Substitutions in a minibinder against a putative branched-chain amino acid ABC transporter

The target is a putative branched-chain amino acid ABC transporter from Hyphomicrobiales, possibly a single domain of it.

Target sequence: MNEPIDISAFLPADTSELHILNTAGQQTGWIVTLAGPSHPKSVAYSDAVARRALDRAKRQEQAQVNGKKYKAEDQTPDDVRRENVEGVVARIVEWTPVKIGADTYDASRAAELLIKPEMGWAYAQILDAFGDERRFTKASAKI

Starting binder sequence: MNNEEKMFFVLEVIKKNGFSLSVFWDISYKVYSFVYEYRDEDSGEGTRIVEIDGRKIELYMEYEYGDTVYLSSKSLN

Structure prediction before any mutation:
Amino acid sequence: MNEPIDISAFLPADTSELHILNTAGQQTGWIVTLAGPSHPKSVAYSDAVARRALDRAKRQEQAQVNGKKYKAEDQTPDDVRRENVEGVVARIVEWTPVKIGADTYDASRAAELLIKPEMGWAYAQILDAFGDERRFTKASAKI
Amino acid sequence: MNNEEKMFFVLEVIKKNGFSLSVFWDISYKVYSFVYEYRDEDSGEGTRIVEIDGRKIELYMEYEYGDTVYLSSKSLN
Repeated sequence: MNEPIDISAFLPADTSELHILNTAGQQTGWIVTLAGPSHPKSVAYSDAVARRALDRAKRQEQAQVNGKKYKAEDQTPDDVRRENVEGVVARIVEWTPVKIGADTYDASRAAELLIKPEMGWAYAQILDAFGDERRFTKASAKI
Repeated sequence: MNNEEKMFFVLEVIKKNGFSLSVFWDISYKVYSFVYEYRDEDSGEGTRIVEIDGRKIELYMEYEYGDTVYLSSKSLN
């Protein structure tokens, strides 16, 4: 008798929790809940990315028709930073509030915090986590 | 290469060279300035040397079939 292989543990998880580490690799208590690839927030993000790519391809096609080479980069470095922060924040479900001095940053203020030049260390960890497919399975969805 | 892919390139530069993640936005600014100023051209002239934490990194645009596809880096030490 052949029993079916159980793939339940390999199905996509809805979210994944990331514990932000300090520069010494120690857990800080800052926990960020990331939207998995099937989550509505991630689907909306992917659709927005696809639309931007389609719009770019249309502009490139039109430039070729007019005998011009399409300019690939028309965004400034600040425009690109803003776009990337917005994309990452769009896929953040929640996080444990953190403080800097008297200022408290909950998830509703995530973009305001992560765009700060001094917050690259935390932003980079969140971005890297979205690149790690293994964290978004049910077997691996916990911190 | 879309903007998120460029950010993953920045992470790759950090990991490849053992930089602290604290320099992430600094490196990303240098990468985006390079791309913005030299544009997506089909020539090997798209290179720039940047300095990060006293170390020199050469950035360059990598081509595939005559189209610009990826950014690349090389440590010059």

All structures and effects described here come from computation, and none has been measured by experiment.

1. The N3K/Y36F mutant is predicted to fall far below the parent, the best design so far, which here is the starting binder. In the parent, Asn3 in the first helix hydrogen-bonds to target Gln75 and Glu83 and lies against Val80, while Tyr36 in the second helix rests on target Gln75, Thr76 and Pro77. Lysine may be too long to reproduce the amide's bonds, and phenylalanine lacks the hydroxyl. The mutant has no reliable pose, and the two effects cannot be separated.

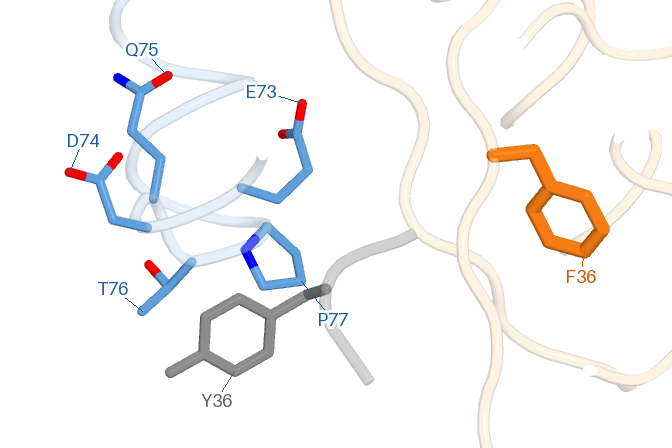
Y36F laid onto the parent's pose near target Glu73 to Pro77, with the old side chain gray, the new one orange and target residues blue. The close-ups each come from a single predicted structure, whose polar contacts are dashed; the description keeps to bonds found in a majority of the models.

2. The verdict on L21I is greatly reduced predicted binding. Binder Leu21, in the loop between the helices, nestles against target Trp121, Ala124 and Gln125 and makes a backbone hydrogen bond with Trp121. With isoleucine, no convincing complex emerges. It is just as hydrophobic, so I suspect shape: branching at the beta carbon may crowd the loop.

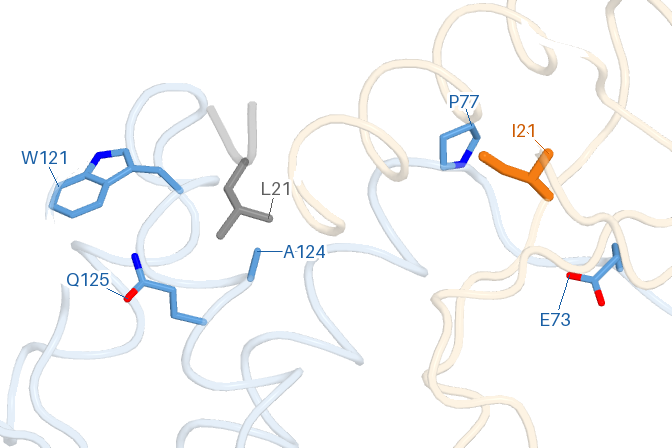
L21I on the parent's pose, with target Trp121, Ala124 and Gln125.

3. The M7Q/L21V mutant's modelled grip is far looser than the parent's. Binder Met7 lies against target Asn84 and Leu127, and glutamine puts a polar amide beside that leucine. Valine at 21 is beta-branched again, and has less reach toward target Trp121. The placement becomes uncertain, and either substitution could be responsible.

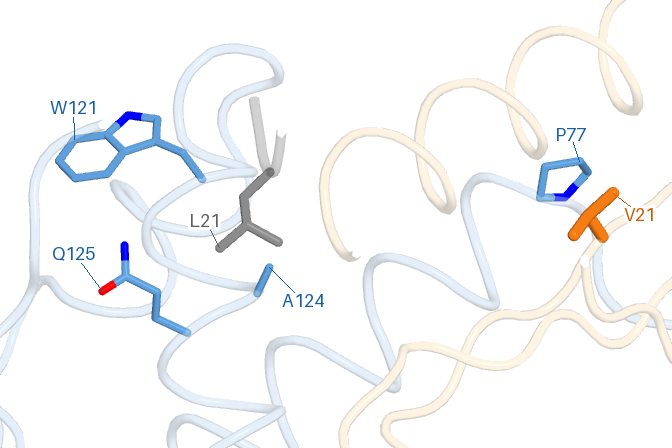
L21V on the parent's pose, with target Trp121, Ala124 and Gln125.

4. In a word, the prediction for F24L/W25Q is worse. In the binder's second helix, Phe24 covers target Gly120, Tyr123, Ala124 and Leu127, while Trp25 fits among target Arg81, Val85, Pro117, Gly120 and Tyr123 and hydrogen-bonds to the backbone of Leu114. Leu24 keeps only Gly120 and Ala124, and Gln25 only Pro117. New contacts elsewhere, including a salt bridge from binder Arg39 to target Asp74, apparently cannot make up for the lost aromatic surface.

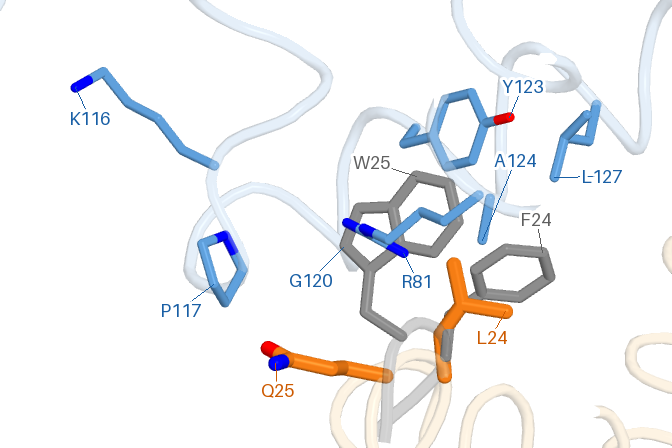
F24L/W25Q among target Arg81, Pro117, Gly120, Tyr123, Ala124 and Leu127.

5. R39K is predicted to underperform the parent by a wide margin. Binder Arg39, in the loop after the second helix, leans on target Lys71, and the lysine mutant cannot be placed with confidence. The charge is preserved, so the flat guanidinium group may matter, although this modest contact hardly explains so large a drop.

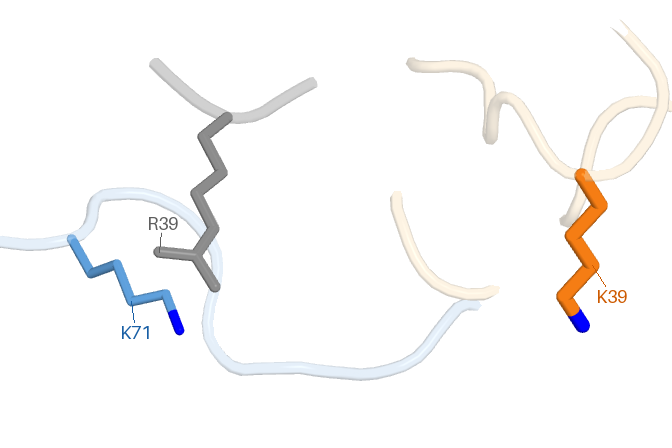
R39K on the parent's pose, beside target Lys71.

6. For E4R/Y36L, the computed verdict is much weaker binding. Binder Glu4 hydrogen-bonds to target Tyr45 and forms a salt bridge with Arg91, so arginine here would set like charges face to face. Leucine at 36 also removes the ring lying along target Gln75 to Pro77. No dependable pose remains, and either change or both could be the cause.

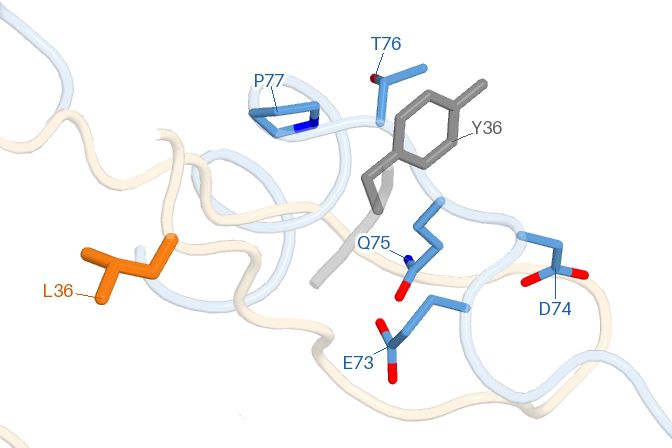
Y36L on the parent's pose, alongside target Glu73 to Pro77.

7. The S33L mutant's predicted hold is far looser than before. Ser33, in the binder's second helix, only grazes target Pro77. Leucine could in principle add hydrophobic contact with the proline ring, but the mutant finds no clear binding position. The serine's faint contact does not explain this.

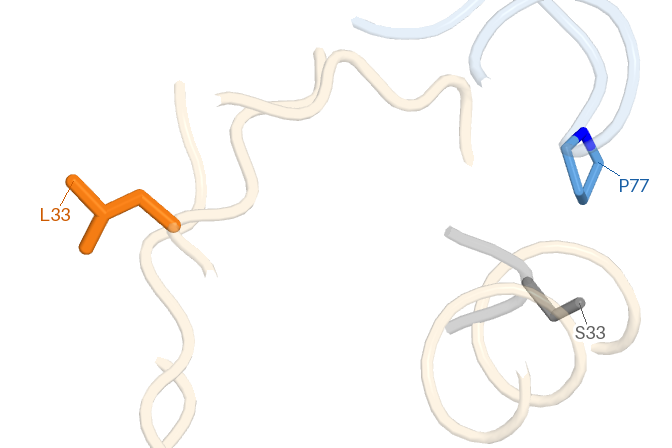
S33L on the parent's pose, next to target Pro77.

8. I would sum up S33F as much worse in the prediction. An aromatic ring often stacks well on proline, yet phenylalanine near target Pro77 also leaves the pose unresolved. Extra hydrophobic surface seems to buy nothing at this binder position.

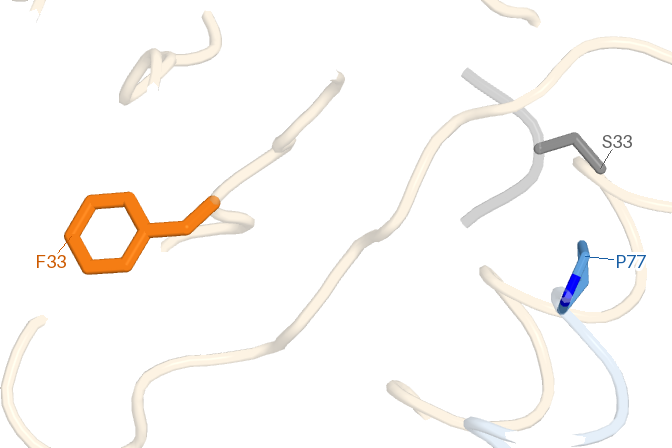
S33F on the parent's pose, next to target Pro77.

9. The K15M/R39Q pair is computed to rank well below the parent. Methionine cannot make the salt bridge from binder Lys15 to target Asp128, and glutamine replaces the arginine that rests on target Lys71. The complex is no longer well defined. Since R39K alone does similar damage, this says little about Lys15 itself.

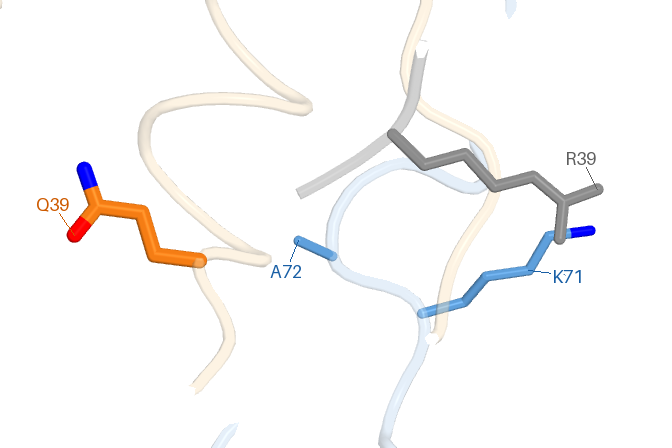
R39Q on the parent's pose, near target Lys71 and Ala72.

10. The verdict on S22V is a steep fall in predicted binding. Binder Ser22 follows Leu21 in the loop and just brushes target Trp121, and valine yields no trustworthy pose. There is little contact to lose, so the beta-branched side chain may instead restrict the backbone leading into the second helix.

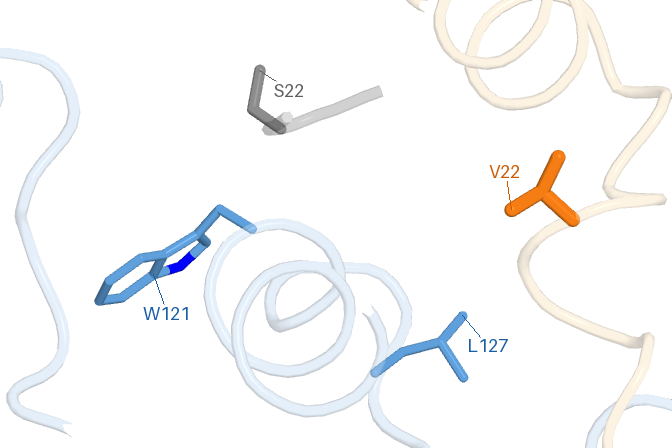
S22V on the parent's pose, with target Trp121 and Leu127.

11. S20A is expected to grip far more loosely than the parent. Ser20, in the same binder loop, makes only glancing contact with target Thr23, yet removing its hydroxyl leaves the pose in doubt. The hydroxyl might help shape the loop, but the contacts offer no explanation.

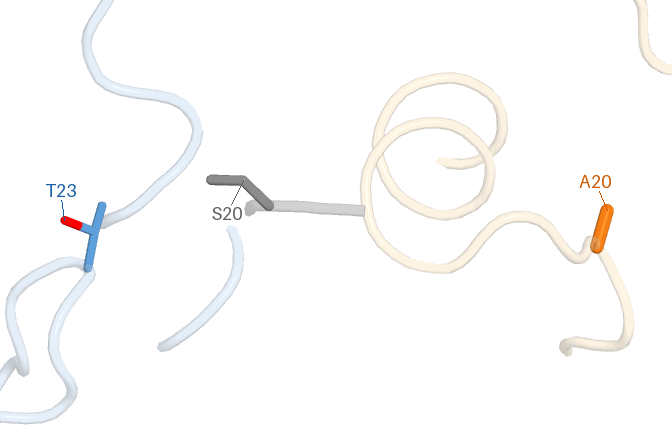
S20A on the parent's pose, near target Thr23.

12. Put briefly, S33G is modelled as far worse. Glycine removes the binder side chain near target Pro77, and again no reliable complex results. Larger and smaller residues both fare badly here, so crowding cannot be the whole story. Glycine may loosen the helix, but the preference for serine remains unexplained.

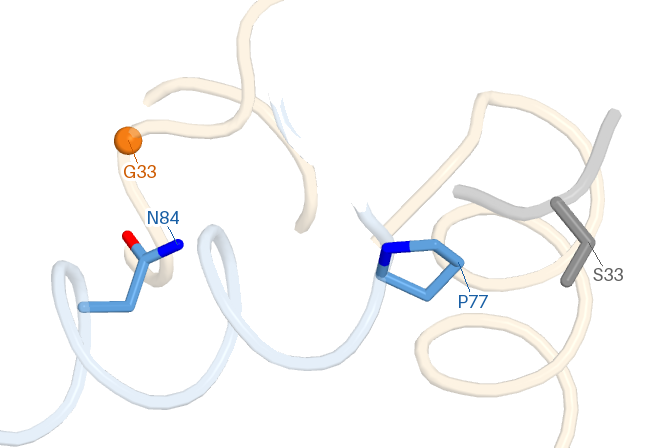
S33G on the parent's pose, with target Pro77 and Asn84.

13. L21V on its own is predicted to trail the parent badly. Exchanging the binder leucine that meets target Trp121, Ala124 and Gln125 is enough to lose a credible pose, so trial 3 is no evidence against M7Q. Together with L21I, this suggests that the site suits a side chain that branches farther from the backbone.

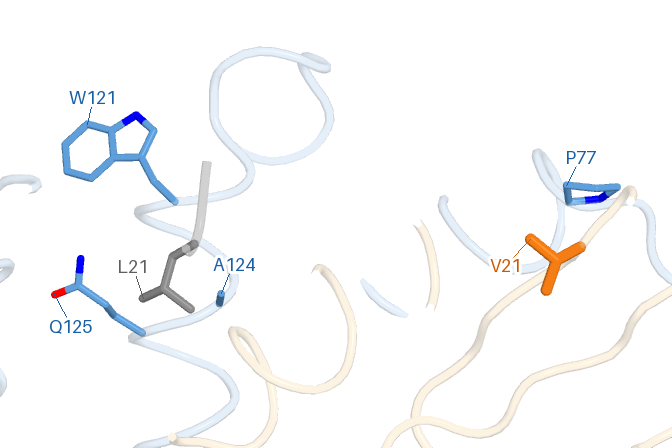
L21V on the parent's pose, facing target Trp121, Ala124 and Gln125.

14. For L11S/S22G, the verdict is improved predicted binding. Leu11, in the binder's first helix, lay against target Ala124, Leu127 and Asp128. Serine gives up that packing and hydrogen-bonds to Asp128, plausibly a better partner for a carboxylate. Gly22 still only skims target Trp121, but may give the loop freedom that valine would deny it. Farther away, binder Asp67 gains a salt bridge to target Arg56 and a hydrogen bond to Gln60. Neither substitution can be credited alone, and both pass into the new parent.

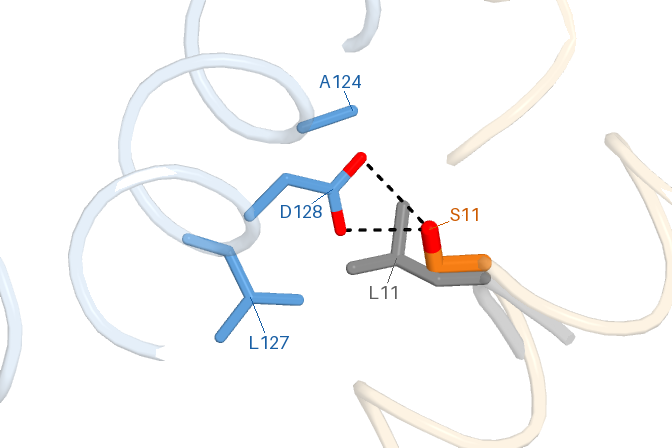
L11S beside target Ala124, Leu127 and Asp128.

15. The E4D mutant's computed grip is much looser than that of this new parent. Binder Glu4 reaches target Tyr45 and Arg91 and also lies against Leu127, whereas aspartate, one methylene shorter, holds no stable contact with the target. Neighbouring binder Asn3 loses target Gln75, Val80 and Glu83 as well. The charge is unchanged, so reach appears to be what secures this end of the helix.

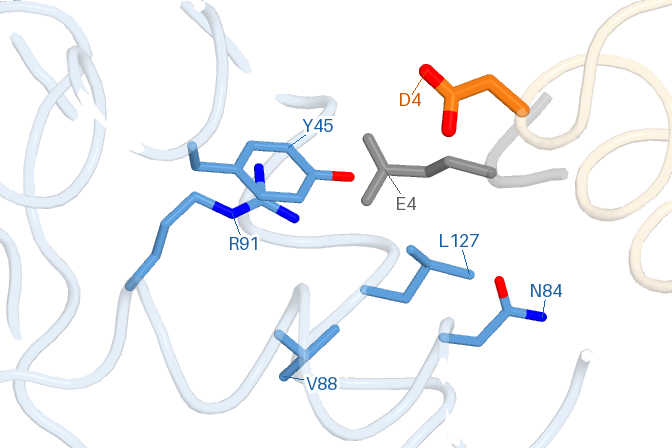
E4D among target Tyr45, Asn84, Val88, Arg91 and Leu127.

16. My one-word summary of the prediction for Y32L is better. In the binder's second helix, leucine sits against target Pro77 and Val80 just as tyrosine did, and a compact aliphatic group may suit this small nonpolar patch. The gains appear elsewhere: binder Asn3 adds packing against target Glu83 and a backbone hydrogen bond to Asn84, and binder Glu4 settles against target Tyr45. The smaller residue may let the first helix seat more closely. Binder Leu21 loses its backbone bond to target Trp121, which therefore seems dispensable. Y32L is carried forward.

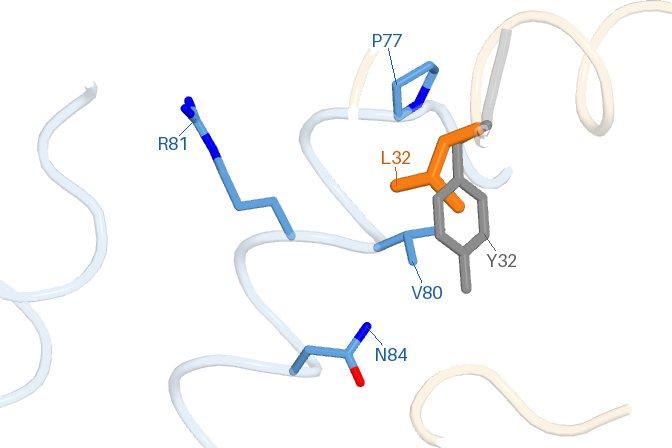
Y32L with target Pro77, Val80, Arg81 and Asn84.

17. E64R is predicted to roughly match the parent. On the binder's second strand, glutamate and arginine alike only graze target Gln60, so this peripheral site seems indifferent to charge. Binder Tyr65 gains a backbone hydrogen bond to Gln60 without clear benefit, and the substitution is not kept.

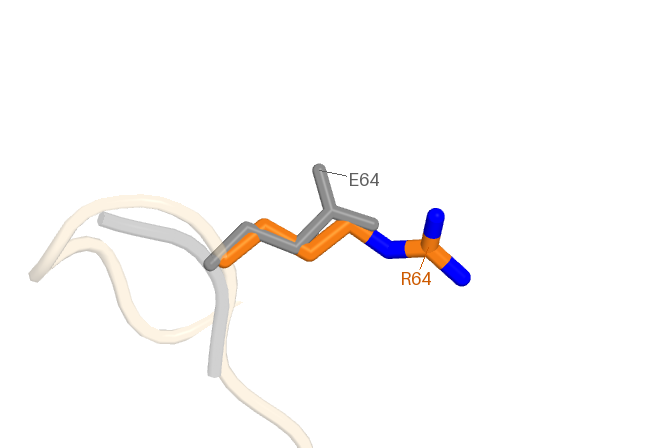
E64R, with no target residue close enough to be drawn.

18. The verdict on E4D, now in the parent carrying Leu32, is reduced predicted binding. The loss is plain, though milder than in trial 15. Binder Asp4 manages hydrogen bonds to target Tyr45 and Asn84, but lacks glutamate's salt bridge to Arg91 and its packing against Tyr45 and Leu127. Contacts also lapse between binder Asn3, Tyr36 and Asp67 and target Glu83, Asp74 and Arg56, respectively. In both backgrounds aspartate appears too short, and Glu4 stays.

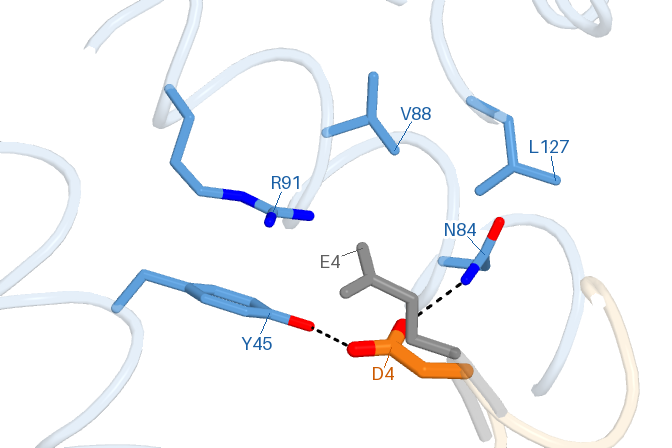
E4D in the Leu32 parent, with target Tyr45, Asn84, Val88, Arg91 and Leu127.

The best design overall is the mutant from trial 16, carrying L11S/S22G/Y32L. It has a confidently modelled interface and is predicted to bind far better than the starting binder.

Final binder sequence: MNNEEKMFFVSEVIKKNGFSLGVFWDISYKVLSFVYEYRDEDSGEGTRIVEIDGRKIELYMEYEYGDTVYLSSKSLN

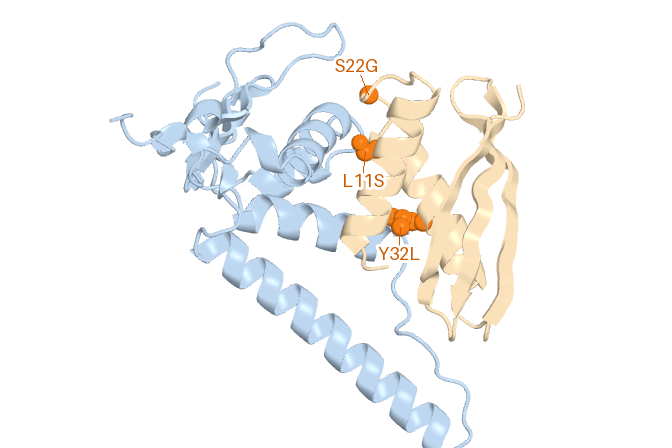
The whole final complex, with the target pale blue, the binder pale orange and the side chains that differ from the start as orange spheres.

The predictions favor a hydrophobic centre against the target surface from Pro117 to Leu127, with large aromatics at binder positions 24 and 25, tested only together, and leucine at 21. Binder Met7 and Phe8 add cover over target Leu127. On the target's Pro77 and Val80, leucine at binder position 32 is preferred to tyrosine, with Tyr29 and Tyr36 also resting on the proline.

Around this centre, the predictions favor polar groups of suitable length. Binder Glu4, reaching target Tyr45 and Arg91, has the clearest support. The best model also has binder Asn3 bonded to target Gln75 and Glu83, Ser11 and Lys15 meeting target Asp128, Arg39 paired with target Asp74, and Asp67 with target Arg56. Glycine at binder position 22 is favored in company with Ser11, while position 64 accepts either charge.

The predictions argue against beta-branched residues at binder positions 21 and 22, shortening Glu4, shrinking the aromatic pair and exchanging Arg39 for lysine. They also favor leaving binder Ser20 and Ser33 alone, although these hardly contact the target and were varied only in the starting design, whose pose is easily upset.